Student: The target is the immunity protein Imm1 of a predicted polymorphic toxin system from Stackebrandtia albiflava, and the binder is a nanobody. Both chains are numbered sequentially, without an antibody scheme.
Target sequence: MSFTVDAYFTGDTPVMVGAPEAMDALVETLTHQGVENRIAALYVRERPLNAVGVPDHEMYVAVDPRTGSGALRYMADGAWYSSGESVDRHSELWFCYMGEGTRFPGDSAVPLDTVRQAAREFLTSGGERPTNVRWQTSGI
Starting nanobody, our first reference: EVQLVESGGGLVQTGDSLRLSCAASGSIFGIFFAAWFRQAPGKQRELVARVYGDGTIYYADFAKVRFTISRDTAKQTVYLQMSSLRPEDTAVYYCAVYRMGTFYWGQGTQVTVSS
The structures and the binding outcomes alike are computed, not measured, so any of them may be mistaken. Tell me whether F32I in CDR1 with R99T in CDR3 affects how the nanobody binds Imm1.

Tutor: It seems to: predicted binding weakens greatly, so the reference stays. In the reference, the binder's Phe32 packs against target Tyr8, Tyr43 and Pro55, while its Arg99 pairs with target Glu100 and also contacts Tyr97. The model finds no dependable placement for Ile32 or Thr99. Threonine carries no charge, so losing the salt bridge is a plausible cause, though the two substitutions can't be separated.

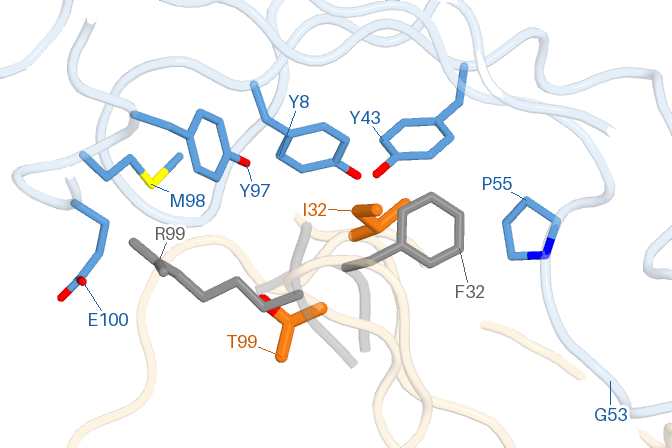
F32I and R99T on the binder, with old side chains gray, new ones orange, and target residues including Tyr8, Tyr43, Tyr97 and Glu100 blue. The close-ups each come from a single predicted structure, whose polar contacts are dashed; the text follows the consensus of the predictions, so the two can differ.

Student: With respect to Imm1, does the variant with Y98V and Y104T, both in CDR3, bind more tightly than the reference?

Tutor: No; predicted binding is much weaker, and the reference is unchanged. The binder's Tyr98 lies against target Val54 and Pro55, whereas its Tyr104 only grazes target Glu100. Neither replacement has a reliable modelled position. Valine is smaller and has no aromatic ring, so it probably covers less of that patch, but Y104T may share the blame.

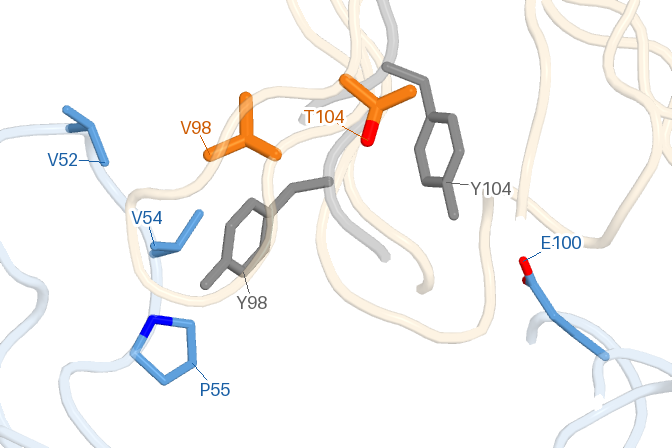
Y98V and Y104T on the binder, beside target Val52, Val54, Pro55 and Glu100.

Student: Would you keep or drop the variant with F32L in CDR1 and Y98H, M100I and Y104F in CDR3?

Tutor: Drop it; predicted binding suffers badly. The binder's Met100 normally packs on target Tyr60 and Tyr97, and its backbone hydrogen-bonds to Tyr60. Phe32 and Tyr98 hold the contacts already described, and Tyr104 adds little. None of the four new residues can be placed with confidence. Leucine, like isoleucine earlier, lacks Phe32's aromatic ring, which may matter next to target Tyr8 and Tyr43. With four substitutions together, that remains a suspicion.

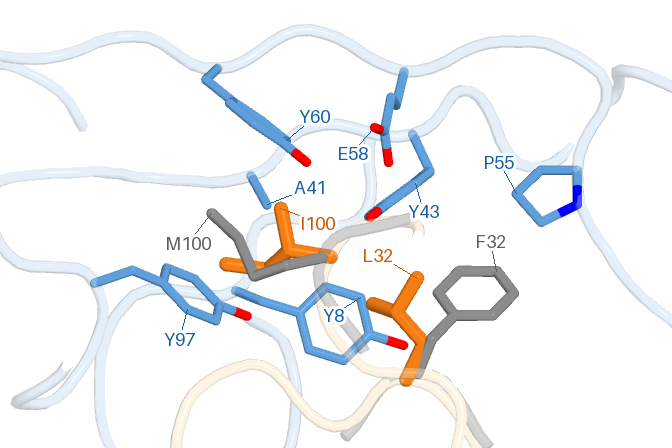
M100I and F32L, with the variant laid onto the earlier design's pose, near target Tyr8, Tyr43, Pro55, Tyr60 and Tyr97.

Student: Still from the starting design, then. Would swapping the reference for the variant with G53Y in CDR2 and Y98W, R99F and G101Q in CDR3 improve our hit against Imm1?

Tutor: No, it's predicted to be a large setback. The binder's Gly53 sits lightly beside target Tyr8, Asp12, Thr13 and Pro14, and its Gly101 lies near target Glu58 and Tyr60. No trustworthy arrangement emerges for the new side chains. One likely problem is R99F: phenylalanine is aromatic but uncharged, so it can't replace arginine's salt bridge to target Glu100. The two bulkier glycine replacements could also contribute.

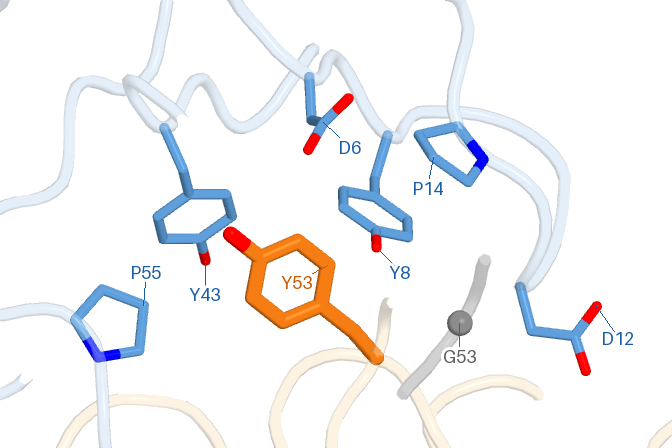
G53Y on the binder, near target Asp6, Tyr8, Asp12, Pro14, Tyr43 and Pro55.

Student: What is the expected affinity change for the variant with F29I and F33L in CDR1, R50I in CDR2 and Y98F in CDR3?

Tutor: A large decrease, so we stay with the same reference. There, the binder's Phe29 packs on target Met98 and its Phe33 on Gly53 and Val54. The Arg50 side chain hydrogen-bonds to the backbone of target Ala51 and Val52. The variant has no dependable pose in which to trace these contacts. Isoleucine has no polar group to replace Arg50's hydrogen bonds, a reasonable partial explanation, but the other three substitutions remain confounded with it.

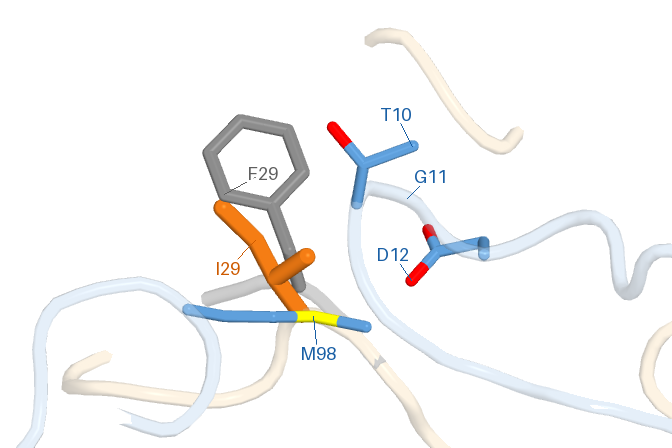
F29I on the binder, near target Thr10, Gly11, Asp12 and Met98.

Student: What happens to binding in the variant with G30R in CDR1 and Y104L in CDR3?

Tutor: It likely goes down a lot, and the variant isn't carried forward. The backbone of the binder's Gly30 hydrogen-bonds to target Tyr97, a contact the model can't confidently retain. Arginine puts a long side chain where glycine has none, so crowding is a fair inference. Tyr104 barely meets the target, yet Y104L can't be cleared from this result.

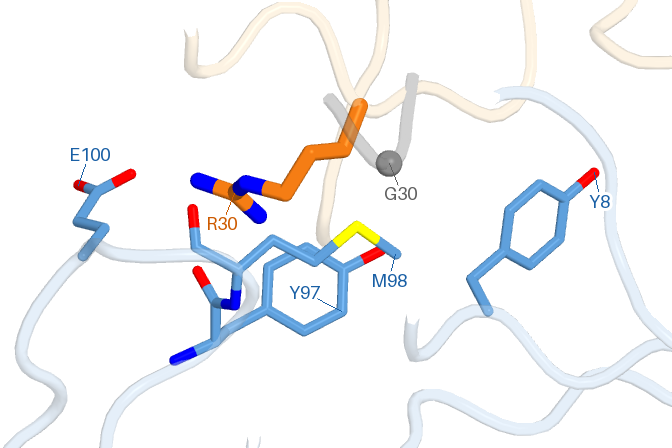
G30R, with the variant laid onto the earlier design's pose, near target Tyr8, Tyr97, Met98 and Glu100.

Student: Tell me whether R50S with G53N, both in CDR2, affects how the nanobody binds Imm1.

Tutor: It seems to: binding is predicted to weaken sharply, leaving the starting design as the reference. Arg50 supplies side-chain hydrogen bonds to the backbone of target Ala51 and Val52, and Gly53 sits close to target Tyr8 and Pro14. Both replacements lack a credible position. Serine is polar but much shorter than arginine, so it may not reach the same partners; the added side chain at position 53 is an equally open suspect.

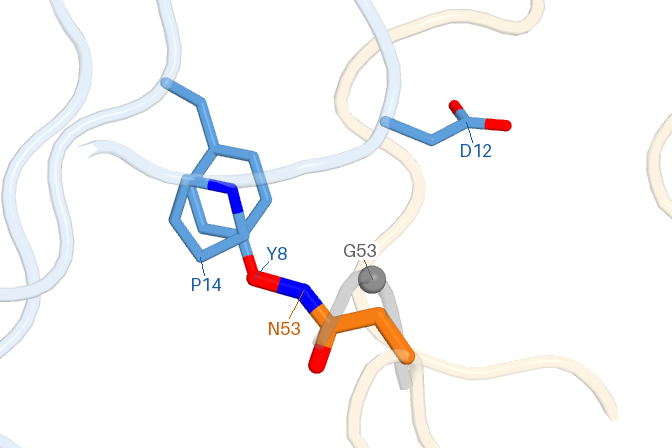
G53N on the binder, near target Tyr8, Asp12 and Pro14.

Student: Does the variant with F32Y in CDR1 and D54S in CDR2 bind Imm1 more tightly than the reference?

Tutor: Yes, it's predicted to bind more tightly, so this variant becomes the new reference. Tyr32 keeps Phe32's packing on target Tyr8, Tyr43 and Pro55. At position 54, the old aspartate packed on target Pro14 but sat close to target Asp6, which has the same negative charge. Ser54 touches Tyr8 and Pro14 only lightly. Relief of that repulsion is the likeliest reason, although the gain belongs to the pair.

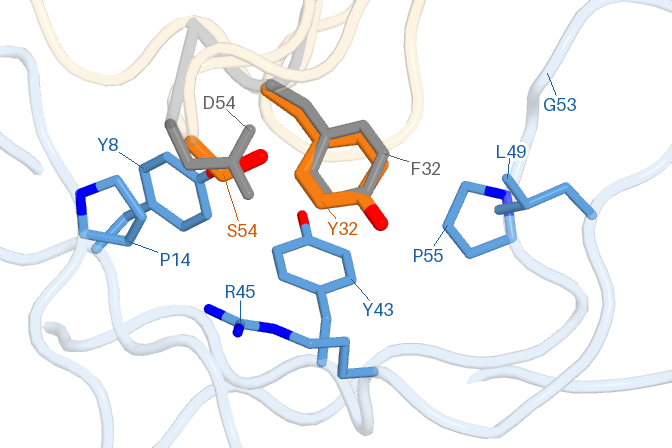
F32Y and D54S on the binder, near target Tyr8, Pro14, Tyr43, Arg45, Leu49, Gly53 and Pro55.

Student: Starting from that new reference, would you keep or drop the variant with F29S and I31A, both in CDR1?

Tutor: Either way; predicted binding hardly shifts, so the reference stays put. Phe29 packs on target Gly11, Asp12 and Met98, while Ser29 hydrogen-bonds to Asp12 instead. Framework residues Arg71 and Thr73 also gain hydrogen bonds at Asp12. These polar contacts may offset the lost hydrophobic packing. At position 31, both isoleucine and alanine only skim target Tyr8.

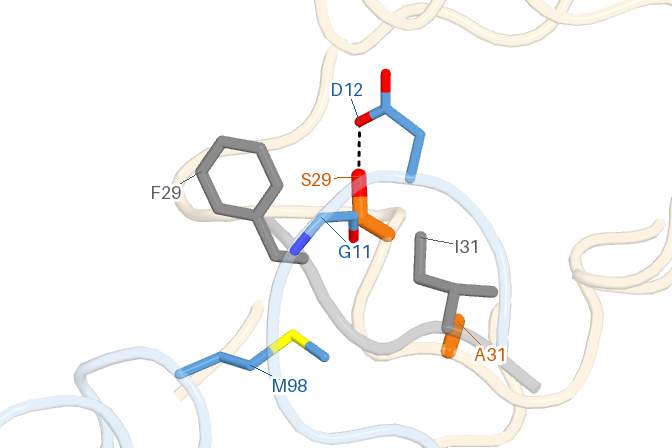
F29S and I31A on the binder, near target Gly11, Asp12 and Met98.

Student: Would swapping the reference for the variant with G30A, I31T and F33N in CDR1 and S54P in CDR2 improve our hit?

Tutor: No, a severe setback is predicted. In the reference, Gly30's backbone bonds to target Tyr97 and Phe33 packs on target Gly53 and Val54. The variant yields no pose firm enough to show what replaces them. Asparagine is polar, so F33N probably suits that packing role poorly. Even so, the contacts of Ile31 and Ser54 are slight, and nothing here isolates any one substitution.

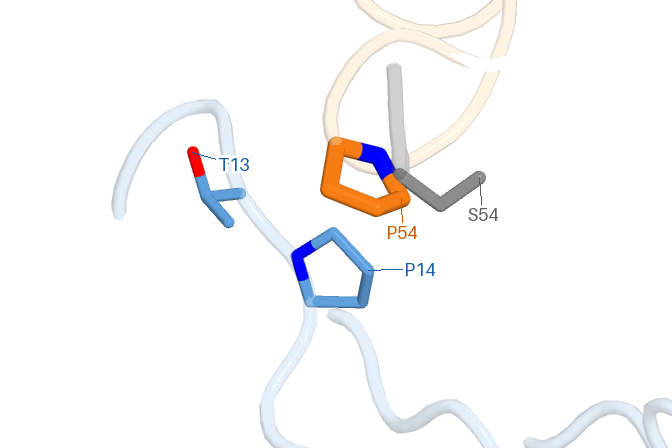
S54P, with the variant laid onto the earlier design's pose, near target Thr13 and Pro14.

Student: What is the expected affinity change for the variant with G30I and Y32F in CDR1 and Y52T and S54D in CDR2?

Tutor: A large decrease, so the reference holds. Y32F and S54D simply restore the starting residues, and that design had a confident interface. G30I, Y52T or both therefore probably add to the damage. Gly30's backbone bonds to target Tyr97, and Tyr52's side chain bonds to the backbone of target Gly53. The model can't position any of the four replacements reliably.

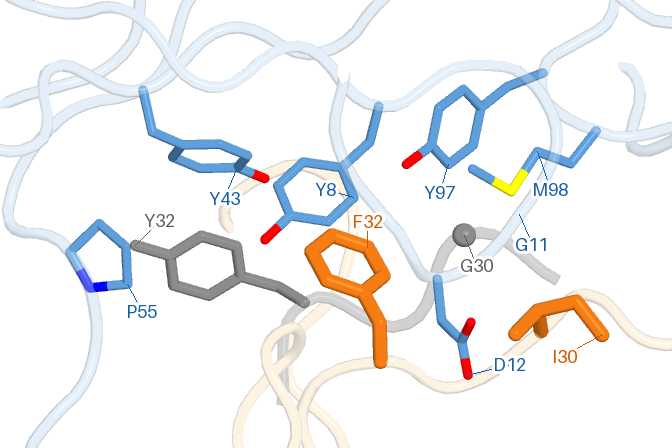
Y32F and G30I on the binder, near target Tyr8, Gly11, Asp12, Tyr43, Pro55, Tyr97 and Met98.

Student: What happens to binding in the variant with I31S in CDR1 and F103L in CDR3?

Tutor: It likely stays put, and the reference does too. Ser31 skims target Tyr8 just as Ile31 does. Phe103 packs on target Val52 and Val54, while Leu103 keeps only Val52. Elsewhere, Phe33 gains packing on Val52 and Thr73 a hydrogen bond to Asp12, but Tyr52 loses its bond to Gly53's backbone. Leucine is still hydrophobic, which may be why it is tolerated here.

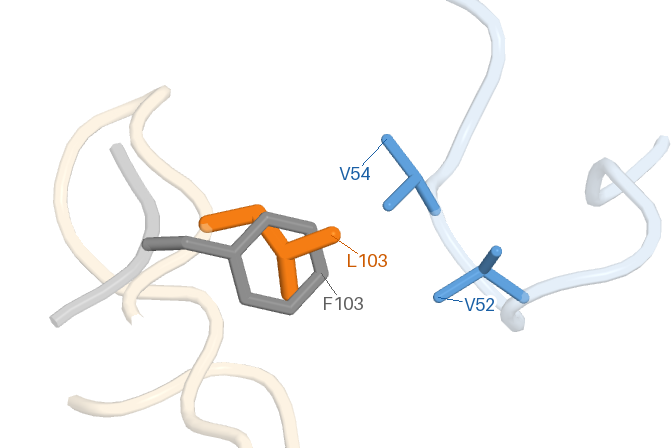
F103L on the binder, near target Val52 and Val54.

Student: Tell me whether F29Y and Y32F in CDR1 with S54E and I57T in CDR2 affects how the nanobody binds Imm1.

Tutor: It seems to: predicted binding weakens, clearly but less drastically than in many earlier variants. The reference remains. Tyr29 still packs on target Asp12 and Met98, though no longer on Gly11, and Phe32 keeps all three of Tyr32's partners. Glu54 packs on target Pro14, Thr73 gains a bond to Asp12, and position 57 has no steady contact before or after. The contacts don't account for the loss. Returning negative charge to position 54, in the neighborhood of target Asp6, is one possible cause.

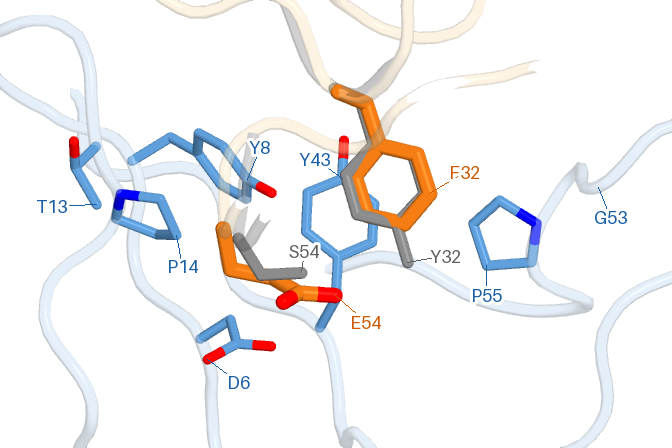
Y32F and S54E on the binder, near target Asp6, Tyr8, Thr13, Pro14, Tyr43, Gly53 and Pro55.

Student: Does the variant with Y52F in CDR2 and G101A in CDR3 bind more tightly than the reference?

Tutor: No; much weaker binding is predicted, and neither substitution is carried forward. Phe52 packs on target Leu49 but gives up Tyr52's bond to Gly53's backbone. Ala101 packs on target Met75, while the bond from Gly101's backbone to target Glu58 disappears. Phe37 and Arg50 also lose their packing on Val52, and Arg50 its packing on Gly53. Alanine's added methyl group may disturb the fit at 101, but this pair alone can't settle that.

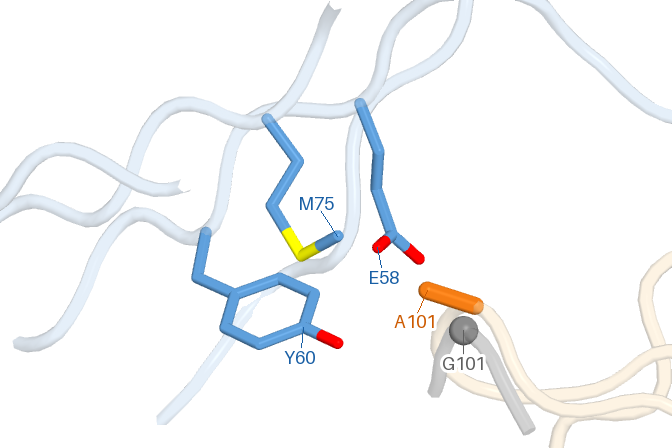
G101A on the binder, near target Glu58, Tyr60 and Met75.

Student: Would you keep or drop the variant with G30L in CDR1, G53W in CDR2 and G101Y and F103L in CDR3?

Tutor: Drop it; predicted binding suffers heavily. The backbones of Gly30 and Gly101 bond to target Tyr97 and Glu58, and Gly53 nestles near Tyr8 and Pro14. The variant's interface can't be modelled with confidence. Three glycines gain large side chains at once, so crowding is likely. F103L seems a weaker suspect, since it was tolerated alongside I31S.

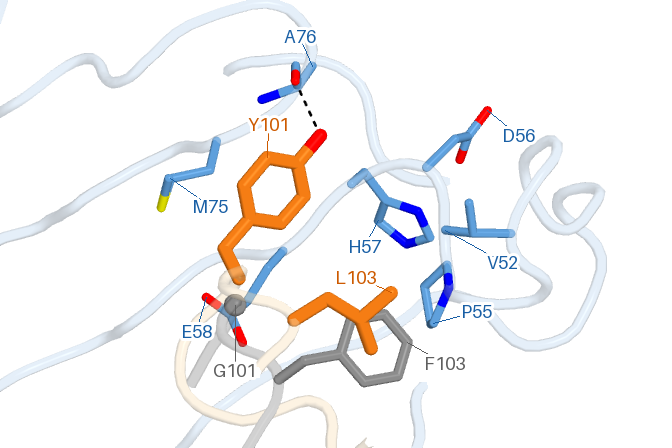
G101Y and F103L on the binder, near target Val52, Pro55, Asp56, His57, Glu58, Met75 and Ala76.

Student: Would swapping the reference for the variant with F29S in CDR1, Y52F and Y58D in CDR2 and F103L in CDR3 improve our hit?

Tutor: Yes, an improvement is predicted, and this variant becomes the reference. Ser29 keeps contact with target Met98, Phe52 packs on Leu49, and Leu103 packs on Val54. Position 58 has no steady contact either way. Arg50 now packs on Leu49, Gly53's backbone bonds to Tyr8, and Tyr98 bonds to Glu58. Against that, Phe33 loses Gly53 and Val54, and Phe37 loses Val52. The new contacts may outweigh those losses, but no single substitution earns the credit. Y52F's success here does make G101A the stronger suspect in the earlier pair.

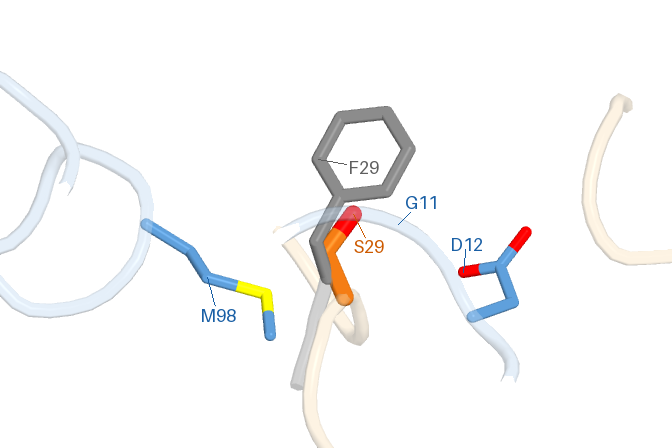
F29S on the binder, near target Gly11, Asp12 and Met98.

Student: From this newer reference, what is the expected affinity change for the variant with G30S, Y32S and F33L in CDR1 and G53S in CDR2?

Tutor: A large decrease, so the reference is retained. It relies on Tyr32 against target Tyr8, Tyr43 and Pro55, Phe33 against Leu49, and backbone bonds from Gly30 to Tyr97 and from Gly53 to Tyr8. None of these can be confirmed in the variant's uncertain pose. Serine has no ring to replace Tyr32's, a probable contributor, though both glycines have changed too.

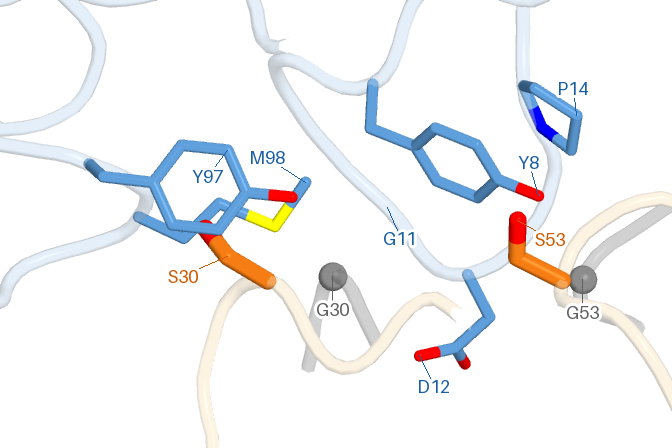
G53S and G30S, with the variant laid onto the earlier design's pose, near target Tyr8, Gly11, Asp12, Pro14, Tyr97 and Met98.

Student: What happens to binding in the variant with S54G in CDR2 and R99Y, G101K and L103V in CDR3?

Tutor: It likely goes down substantially, and the reference stands. Arg99 packs on target Tyr97 and forms a salt bridge with Glu100, Gly101's backbone bonds to Glu58 and Tyr60, and Leu103 packs on Val54. The model offers no secure placement for their replacements. Tyrosine's lack of positive charge at 99 is a likely weakness, with G101K another candidate.

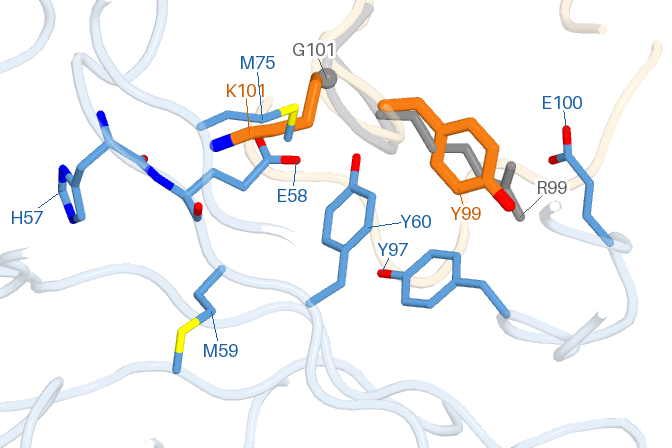
G101K and R99Y, with the variant laid onto the earlier design's pose, near target His57, Glu58, Met59, Tyr60, Met75, Tyr97 and Glu100.

Student: Which design is best overall, and what does it teach about Imm1?

Tutor: The best is the reference we've just retained. It carries F29S, F32Y, Y52F, D54S, Y58D and F103L, and is predicted to bind far better than the starting nanobody.
Best design: EVQLVESGGGLVQTGDSLRLSCAASGSISGIYFAAWFRQAPGKQRELVARVFGSGTIDYADFAKVRFTISRDTAKQTVYLQMSSLRPEDTAVYYCAVYRMGTLYWGQGTQVTVSS

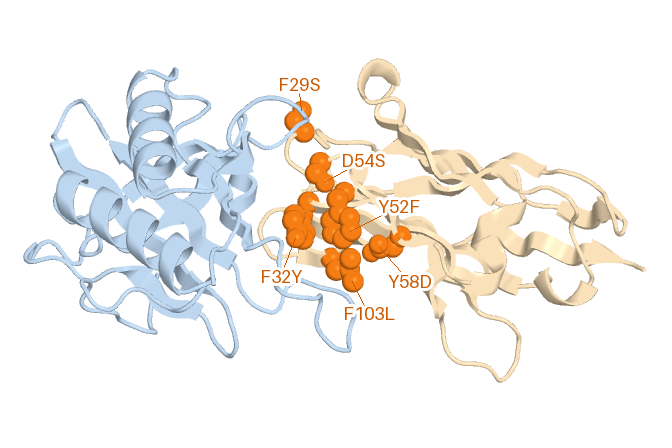
The whole complex of the best design, with Imm1 pale blue, the nanobody pale orange, and side chains that differ from the start shown as orange spheres.

The predictions favor an aromatic residue at binder position 32, against target Tyr8, Tyr43 and Pro55. Tyrosine and phenylalanine both keep that packing, while every variant with isoleucine, leucine or serine there does much worse. They also favor arginine at 99, facing target Glu100 and Tyr97; threonine, phenylalanine and tyrosine all appear in poor variants. Tyr98 and Met100 are best left alone, since they meet Val54, Pro55, Tyr60 and Tyr97 and no variant changing either one succeeds.

Keep glycine at 30, 53 and 101. Their backbones bond to target Tyr97, Tyr8, and Glu58 with Tyr60, and every variant that adds a side chain at any of them is predicted to be much worse. Other substitutions were always present, so this is a consistent pattern, not proof for each site.

Around Leu49, Val52 and Val54, hydrophobic side chains fit: phenylalanine at 33 and 52, and leucine at 103. Arg50 also deserves keeping, as both variants replacing it fail. At 54, small, uncharged serine looks preferable to aspartate or glutamate near target Asp6, although proline and glycine appear in losing variants too. Position 29 is more forgiving: serine is accepted beside Met98 and Asp12. Even Tyr104, with its slight contact, is safer unchanged, because all three variants altering it do badly for reasons the contacts don't reveal.

So the predictions favor preserving the aromatic packing, the charge pairing with Glu100 and the bare glycines, while avoiding extra negative charge near Asp6.